Interface mutations in a minibinder against a fungal cyclin-dependent kinase regulatory subunit

The target is the regulatory subunit of cyclin-dependent kinases from an ascomycete fungus: MATTAKNTAALVSSPPSRKNARSVRSLTDAERARLEEFAELIHYSPRYSDDSHEYRHVMLPKQMLKVIPKEYFDGDTGTLKILYEEEWRGLGITQSLGWEHYETHVPEPWILLFRRSK

The starting design is a helical minibinder of 68 residues: SEEELKAGYKFVEIALKARVALKPSGDRAKYNALMAELKAHVEKLGLEKLKELFPIYVKYFEKIIRAQ

The predicted pose of the binder on its target:
């Protein structure tokens, strides 16, 4: 039956703006080395929570932005994209498992907003 | 200076905690208390010093405070 094909055709015909899941953009060894010199300057907030999640934000030194790959930024807004775990750990952010970068901080692109289910 | 940077970090921390409390799943009374704490912190440190450390964030946050 063509029901599955109809659903697949609709998905295939989705516009480019549908935001297909992007691939992880892995850092090169050179990029990692340049970023690593900022690692001890990264500021980690205490945790805070609501009824369903724990939250934390991480603040990067402003000069670090100059060495972050352009692909990690939204070219239209100039803010960071939502980064995959491999990507933000590659920047030198060290924190336990379960944290996800869940929202861009539009006013200050060097501030990453993390959350974790309770 | 390190003292000024630490004070700026505290400003951002309080502001972001308040932002979480304002979300639909958040606590409005907690938001109001955090906003009062934030205003006291701004008065103590000085808005001009915060603008030096976090110019874009302070500009954005000023709009929120003034909009009430």
């Amino acid at each position: 039956m063509a029901t599955t094909a109809k659903n697949t055709a609709a998905l295939v015909s989705s516009p480019p703006s549908r935001k297909n899941a992007r691939s992880v953009r892995s850092l090169t060894d050179a990029e990692r080395a340049r970023l690593e010199e900022f690692a001890e300057l990264i500021h980690y907030s205490p945790r805070y929570s609501d009824d369903s999640h724990e939250y934390r934000h991480v603040m990067l030194p402003k000069q670090m932005l100059k060495v972050i790959p352009k692909e990690y930024f939204d070219g239209d807004t100039g803010t960071l994209k939502i980064l995959y775990e491999e990507e933000w750990r590659g920047l030198g952010i060290t924190q336990s498992l379960g944290w996800e970068h869940y929202e861009t901080h539009v006013p200050e692109p060097w501030i990453l907003l993390f959350r974790r289910s309770k | 200076s390190e003292e000024e940077l630490k004070a700026g970090y505290k400003f951002v921390e309080i502001a972001l905690k308040a932002r979480v409390a304002l979300k639909p799943s958040g606590d409005r009374a907690k938001y109001n208390a955090l906003m009062a704490e934030l205003k006291a912190h701004v008065e103590k440190l000085g808005l001009e010093k915060l603008k030096e450390l976090f110019p874009i964030y302070v500009k954005y946050f000023e709009k929120i405070i003034r909009a009430q």

The site is a face of the target's sheet, including Y55, H57, M59, I111 and L113, bordered by loops around H43 to D50 and Y102 to E108. The binder's first helix lies across the sheet, and its third helix meets the loop carrying target P107 and E108. All structures are models, and each verdict on binding comes from computation rather than experiment. Every variant is built on and compared with the template, the best design up to that point.

E43K reverses a charge in the binder's second helix, where E43 makes no steady contact with the target. It likely makes the binder neither tighter nor looser than the template. K43 also stays clear of the target, which probably explains the indifference. The mutation is not kept.

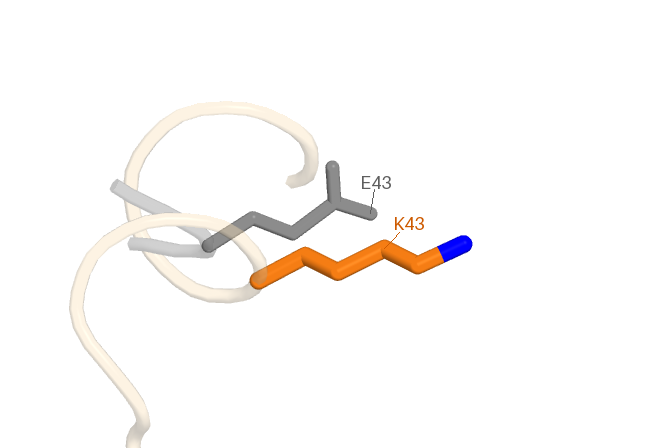
Binder mutation E43K, with no target residue near enough to draw; close-ups show the old side chain in gray, the new one in orange and target residues in blue. In every panel, a dashed line is a polar contact in that particular model; some don't hold up in repeat predictions, and the text doesn't count them.

I56M alters a third-helix residue that rests against target P107. The predicted effect on binding is neutral. M56 retains that contact and reaches target E108, with which its backbone forms a hydrogen bond. One hydrophobic side chain seems to serve about as well as the other here, and I56 stays.

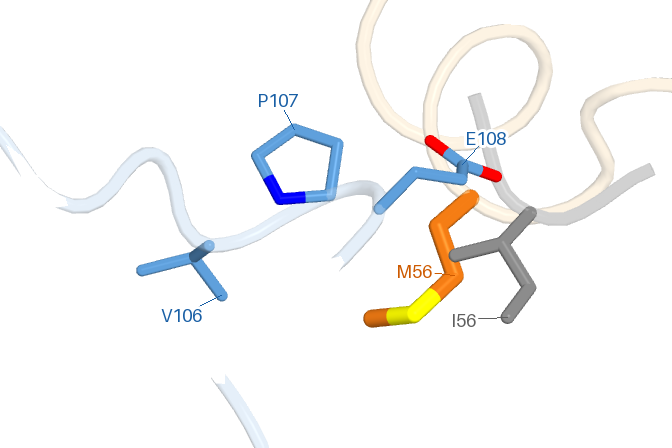
I56M beside target V106, P107 and E108.

S25G removes a hydroxyl-bearing side chain at the end of the first helix, where serine hydrogen-bonds to target D50. In the model, this produces no net change in binding. G25 has no lasting contact, suggesting that the bond is worth little, as is common where water competes for both partners. The template keeps its serine.

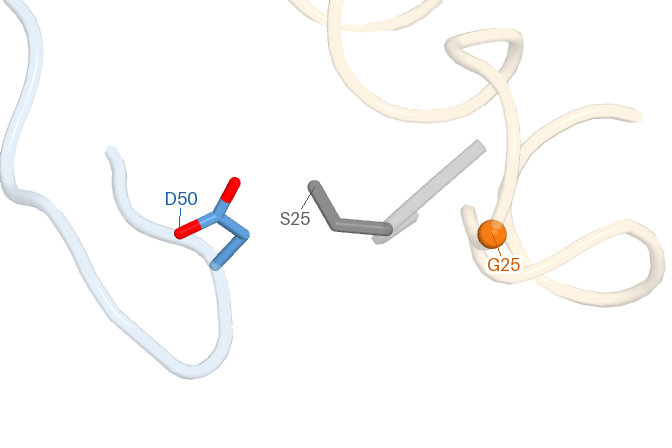
S25G near target D50.

E13D shortens an acidic side chain in the first helix that lies against target P46 and H57. The variant is predicted to engage the target more strongly than the template does. D13 hydrogen-bonds to target H43 and H57 and packs against S45 and H57. The shorter, less flexible side chain may present its carboxylate at a better distance from the histidines. E13D enters the template.

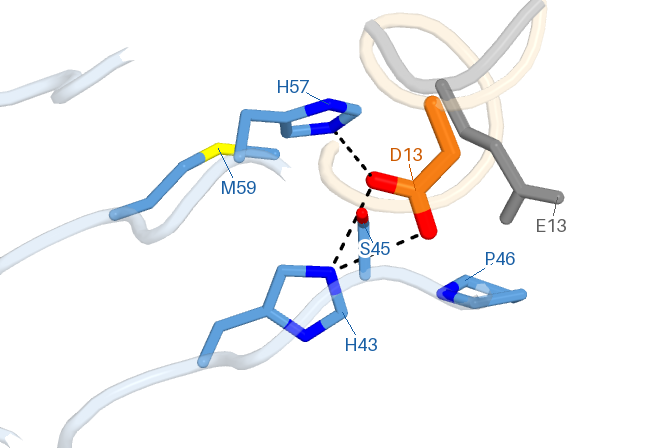
E13D among target H43, S45, P46, H57 and M59.

Y9F/V12H/I56T changes binder Y9, which touches target H43 and M59, V12, which touches M59, and I56, which touches P107. Once these mutations are introduced, the modelled interaction weakens. All three new residues preserve those contacts and H12 adds target I111, but the backbone of binder L53 loses a hydrogen bond to target K62. Removing the tyrosine hydroxyl or making position 56 more polar could be costly, though this variant cannot assign the loss to any one mutation. It is discarded.

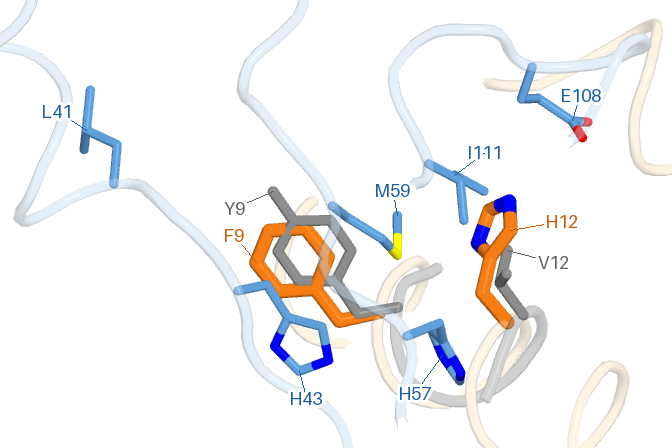
Y9F and V12H with target H43, H57, M59, E108 and I111.

D13R/K17I/L53Y replaces the aspartate bonded to target H43 and H57, the lysine lying against target Y48, and the leucine whose backbone bonds to target K62. Computed binding is sharply down. No reliable arrangement of the complex emerges, so new contacts cannot be read. A long, positive arginine is plausibly a poor fit where a short acid sat, but the other mutations may contribute. None is retained.

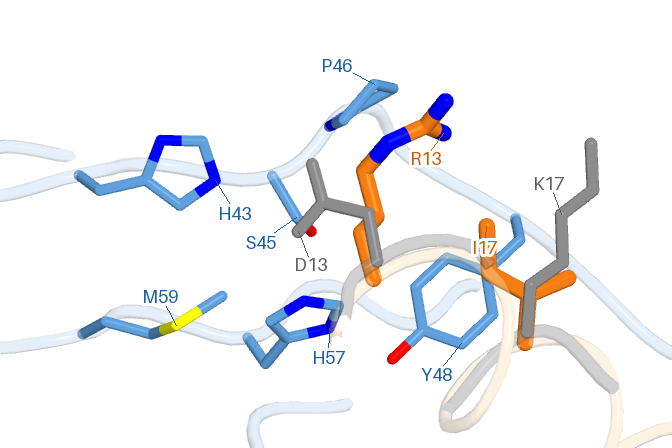
D13R and K17I, overlaid on the template's pose, with target H43, P46, Y48 and H57.

S25I puts a branched hydrophobic residue in place of a serine that, in this template, only grazes target D50 and D51. It likely makes the binder much looser. The variant has no dependable docked position. Since glycine is tolerated, the trouble is probably the added bulk, either next to the acidic loop or at the binder's own helix end. S25 remains.

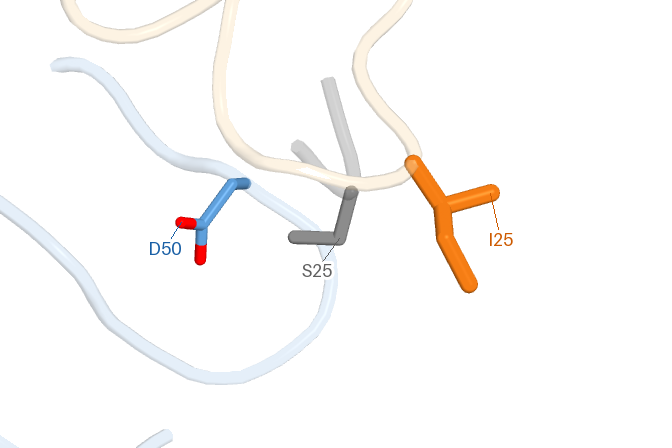
S25I, superimposed on the template's pose, beside target D50.

L16F enlarges a residue in the middle of the first helix that sits on target H57 and L113. The predicted effect is a reduction in binding. The model no longer places the binder with confidence, so any explanation is tentative, but a rigid ring may fit less easily than leucine between helix and sheet. L16 is kept.

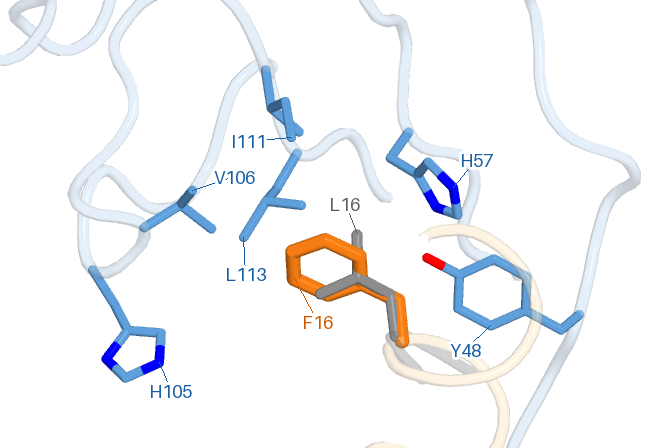
L16F amid target Y48, H57, H105, I111 and L113.

K23L removes a positive charge late in the first helix, where the lysine only brushes target D50 and Y55. It produces a large loss in computed binding. No well-defined complex is obtained, and the light contacts of K23 do not account for so large a change. Its charge may matter over a longer range, given the nearby acidic target residues. The mutation is dropped.

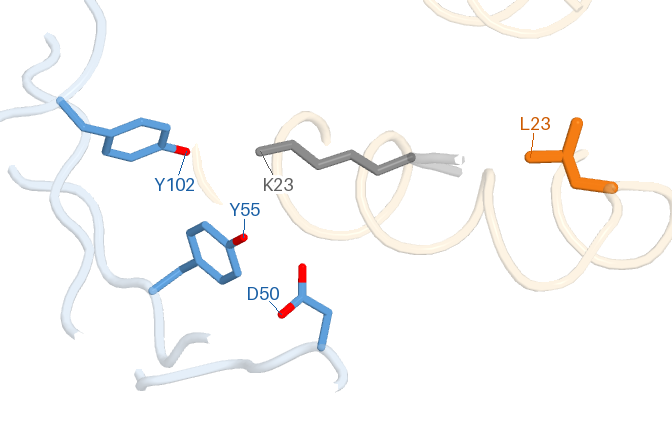
K23L, placed on the template's pose, with target D50, Y55 and Y102.

Y9H/D13S/Y60I alters the tyrosine on target H43 and M59, the aspartate bonded to target H43 and H57, and the tyrosine on target P107. This variant is expected to engage the target far less strongly than the template. Its placement on the target is uncertain. Aromatic surface is reduced on both contacting helices and a carboxylate is removed, and these effects cannot be separated. The template is unchanged.

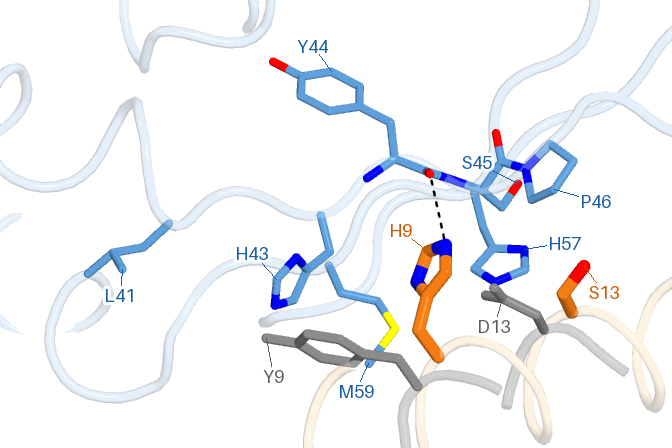
Y9H and D13S with target H43, S45, P46, H57 and M59.

P24Q replaces a proline near the end of the first helix that has no persistent contact with the target. With glutamine in place, the predicted interaction strengthens. Q24 packs against target Y55 and Y102, while binder L16 gains contact with target I111 and D13 leaves target S45. The longer side chain apparently extends the interface to aromatic residues that proline does not engage, and removing proline may also relax the backbone. The template now carries E13D/P24Q.

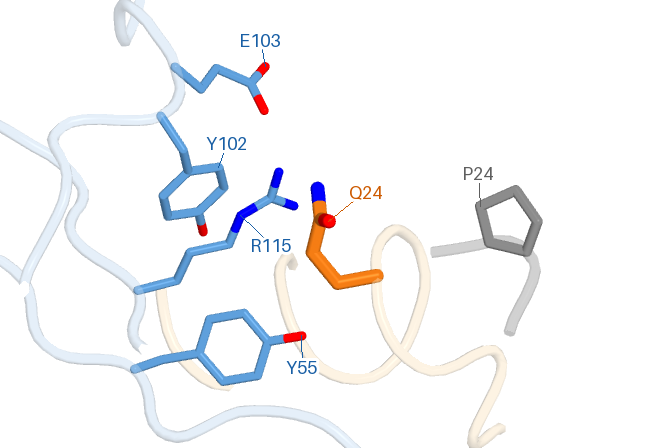
P24Q, with the previous binder overlaid on the new pose, near target Y55, Y102, E103 and R115.

S25D introduces an acid where serine, in the current template, both touches and hydrogen-bonds to target D50. Predicted binding falls steeply. The model finds no convincing way to seat the variant. Repulsion from target D50 is a reasonable inference, and together with the glycine and isoleucine results it suggests that position 25 should be small and uncharged. S25D is rejected.

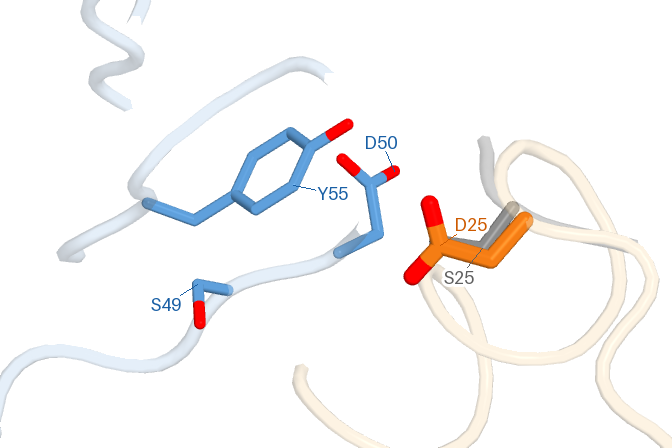
S25D, laid over the template's pose, next to target S49, D50 and Y55.

V12H, now on its own, replaces the first-helix valine that contacts target M59. It likely leaves binding about where it was. H12 stays on M59 and adds a hydrogen bond to target E108. Elsewhere, binder L16 loses target L113, I56 loses P107, and Y57 trades I111 for W110, so lost packing may offset the new bond. The template retains V12.

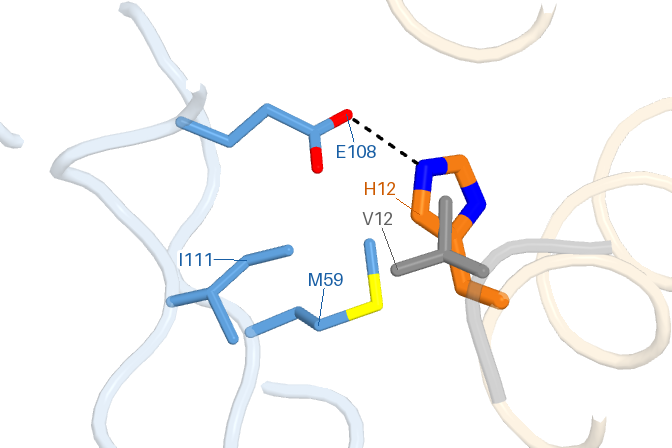
V12H with target M59, E108 and I111.

Y57F removes the hydroxyl from a third-helix tyrosine that packs against target E108 and I111 and bonds to E108 through its backbone. The computed effect on binding is neutral. F57 preserves these contacts and also touches target H105. The hydroxyl therefore appears dispensable, but the mutation offers no advantage and is not adopted.

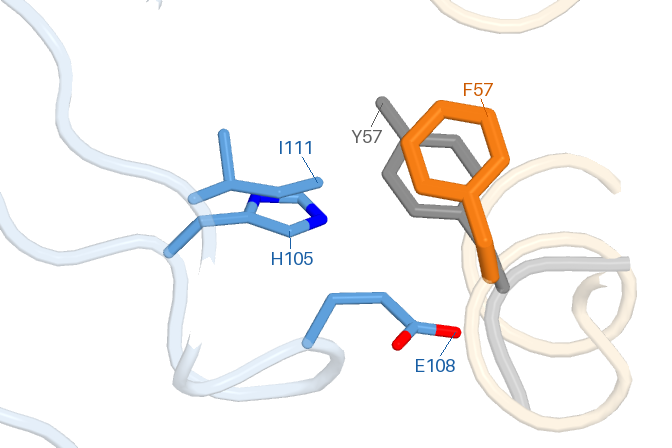
Y57F with target H105, E108 and I111.

V12H/E52K/P55K combines the replacement of the valine on target M59 with lysines at two third-helix positions that have no steady target contact. Introduced into the template, it produces a large gain in predicted binding. H12 packs against target M59, E108 and I111 and hydrogen-bonds to E108. Binder R19 gains a bond to the backbone of target T104 and contact with L113, and binder L53 meets target E108. D13, however, gives up its bonds to the target histidines, so these are apparently not essential.

Neither lysine touches the target steadily. Because V12H alone is neutral, the gain seems to require at least one of them, perhaps in cooperation with H12. Added positive charge may suit the loop bearing target E108, or removing the proline may let the third helix settle differently. All three mutations join the template.

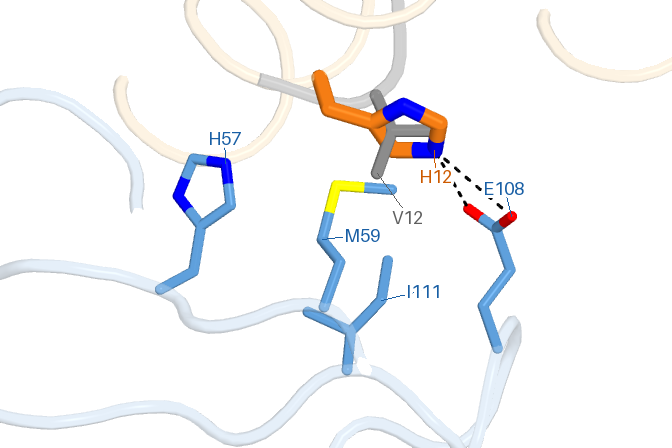
V12H with target H57, M59, E108 and I111.

Y57L substitutes an aliphatic side chain for the tyrosine, which now packs against and hydrogen-bonds to target H105 and E108. The variant is predicted to engage the target about as strongly as the template. L57 moves onto target P107, while binder L16 picks up target H105 and I111, D13 regains its bond to H57, and Q24 loses one to R115. A hydrophobic residue seems sufficient here when its neighbors can adjust. Y57 stays.

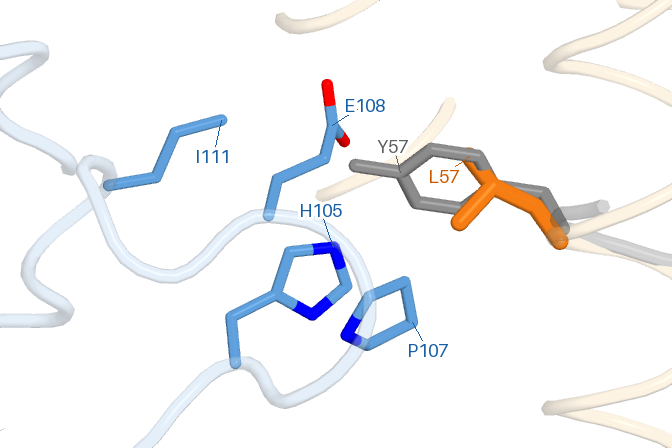
Y57L with target H105, P107, E108 and I111.

L16F/V20A/Y60F changes the leucine on target H57 and L113, the valine on target Y48 and Y55, and the tyrosine on target P107. The modelled interaction weakens greatly. F16 spreads onto target Y48, H105 and I111, A20 keeps only Y48, and F60 remains on P107. The binder shifts, with R19 losing target T104 and L113 and Q24 losing Y102. As L16F is unfavorable alone, it probably contributes, perhaps by displacing the helix, though the other mutations are not isolated. The variant is set aside.

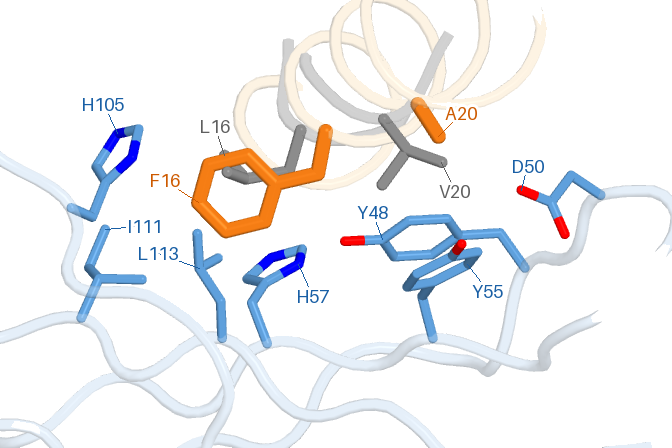
L16F and V20A with target Y48, Y55, H57, H105, I111 and L113.

Y57N places a small polar residue where the tyrosine meets target H105 and E108. The prediction is that binding is far down. N57 holds no steady contact, and binder L16 and R19 both lose target L113, although D13 returns to target H57. Given that phenylalanine and leucine are tolerated, the position likely needs hydrophobic bulk more than hydrogen-bonding groups. The mutation is not carried forward.

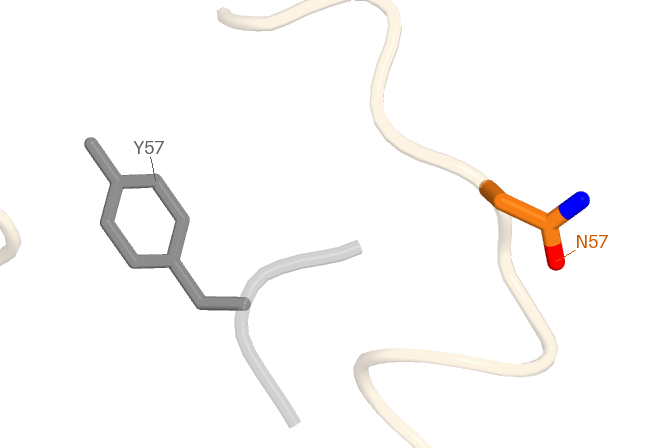
Y57N, with the previous binder superimposed on the new pose and no target residue near enough to draw.

L53M/I56G/Y60L alters the third helix, where L53 contacts target E108, I56 lightly touches P107 and Y60 rests on P107. It likely makes the binder far looser than the template. None of the new residues keeps a steady contact, and binder Y57 and R19 lose their bonds to target H105 and T104, respectively. The third helix appears to lose its hold on the loop, and glycine may also destabilize it, but the individual contributions are unknown. The template stands.

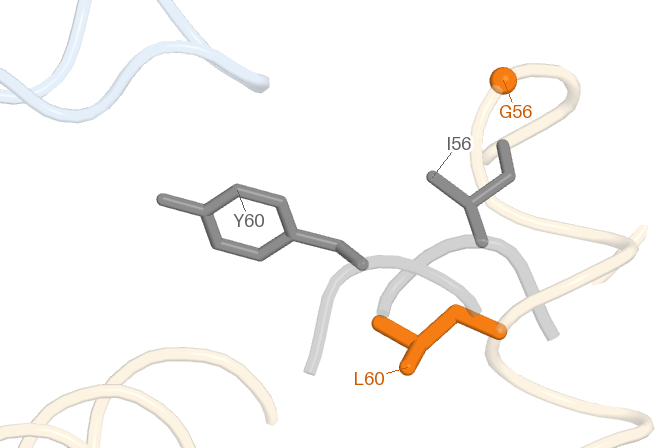
I56G and Y60L, with the previous binder overlaid on the new pose and no target residue close enough to show.

The best design carries V12H/E13D/P24Q/E52K/P55K and is predicted, with a confidently modelled interface, to bind far better than the starting design: SEEELKAGYKFHDIALKARVALKQSGDRAKYNALMAELKAHVEKLGLEKLKKLFKIYVKYFEKIIRAQ

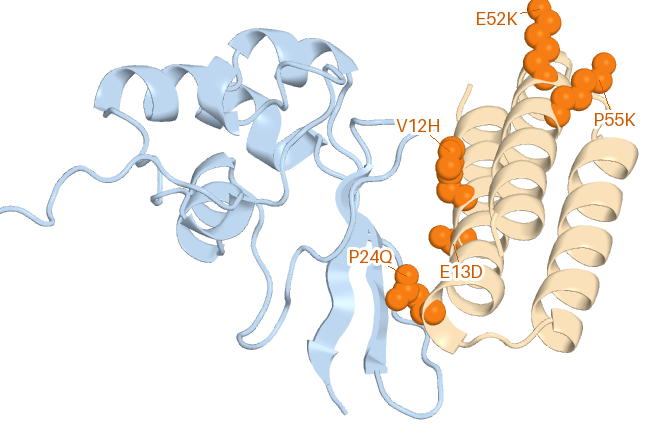
The final complex, with the target in pale blue, the binder in pale orange and side chains that differ from the start as orange spheres.

The predictions favor a first helix that fits closely along the target's sheet. Binder Y9 covers target H43 and M59, L16 sits on H57 and L113, and K17 and V20 meet Y48, with V20 also on Y55. Position 16 does better with leucine than phenylalanine, and position 13 with aspartate than glutamate. Toward the helix end, polar side chains with reach suit the site: in the final model, binder R19 and K23 form salt bridges with target E103, and Q24 packs against target Y55 and Y102 while bonding to E103 and R115.

At the target's H105 to E108 loop, the models favor a sizeable hydrophobic residue at binder position 57, whether tyrosine, phenylalanine or leucine, flanked by L53 on target E108 and Y60 on P107. Binder H12 bonds to target E108, but its predicted benefit appears only in combination with K52 and K55. The changes to avoid are a bulky or acidic residue at binder position 25, leucine in place of K23, a small polar residue at 57, and trimming several of the third helix's contacting side chains together.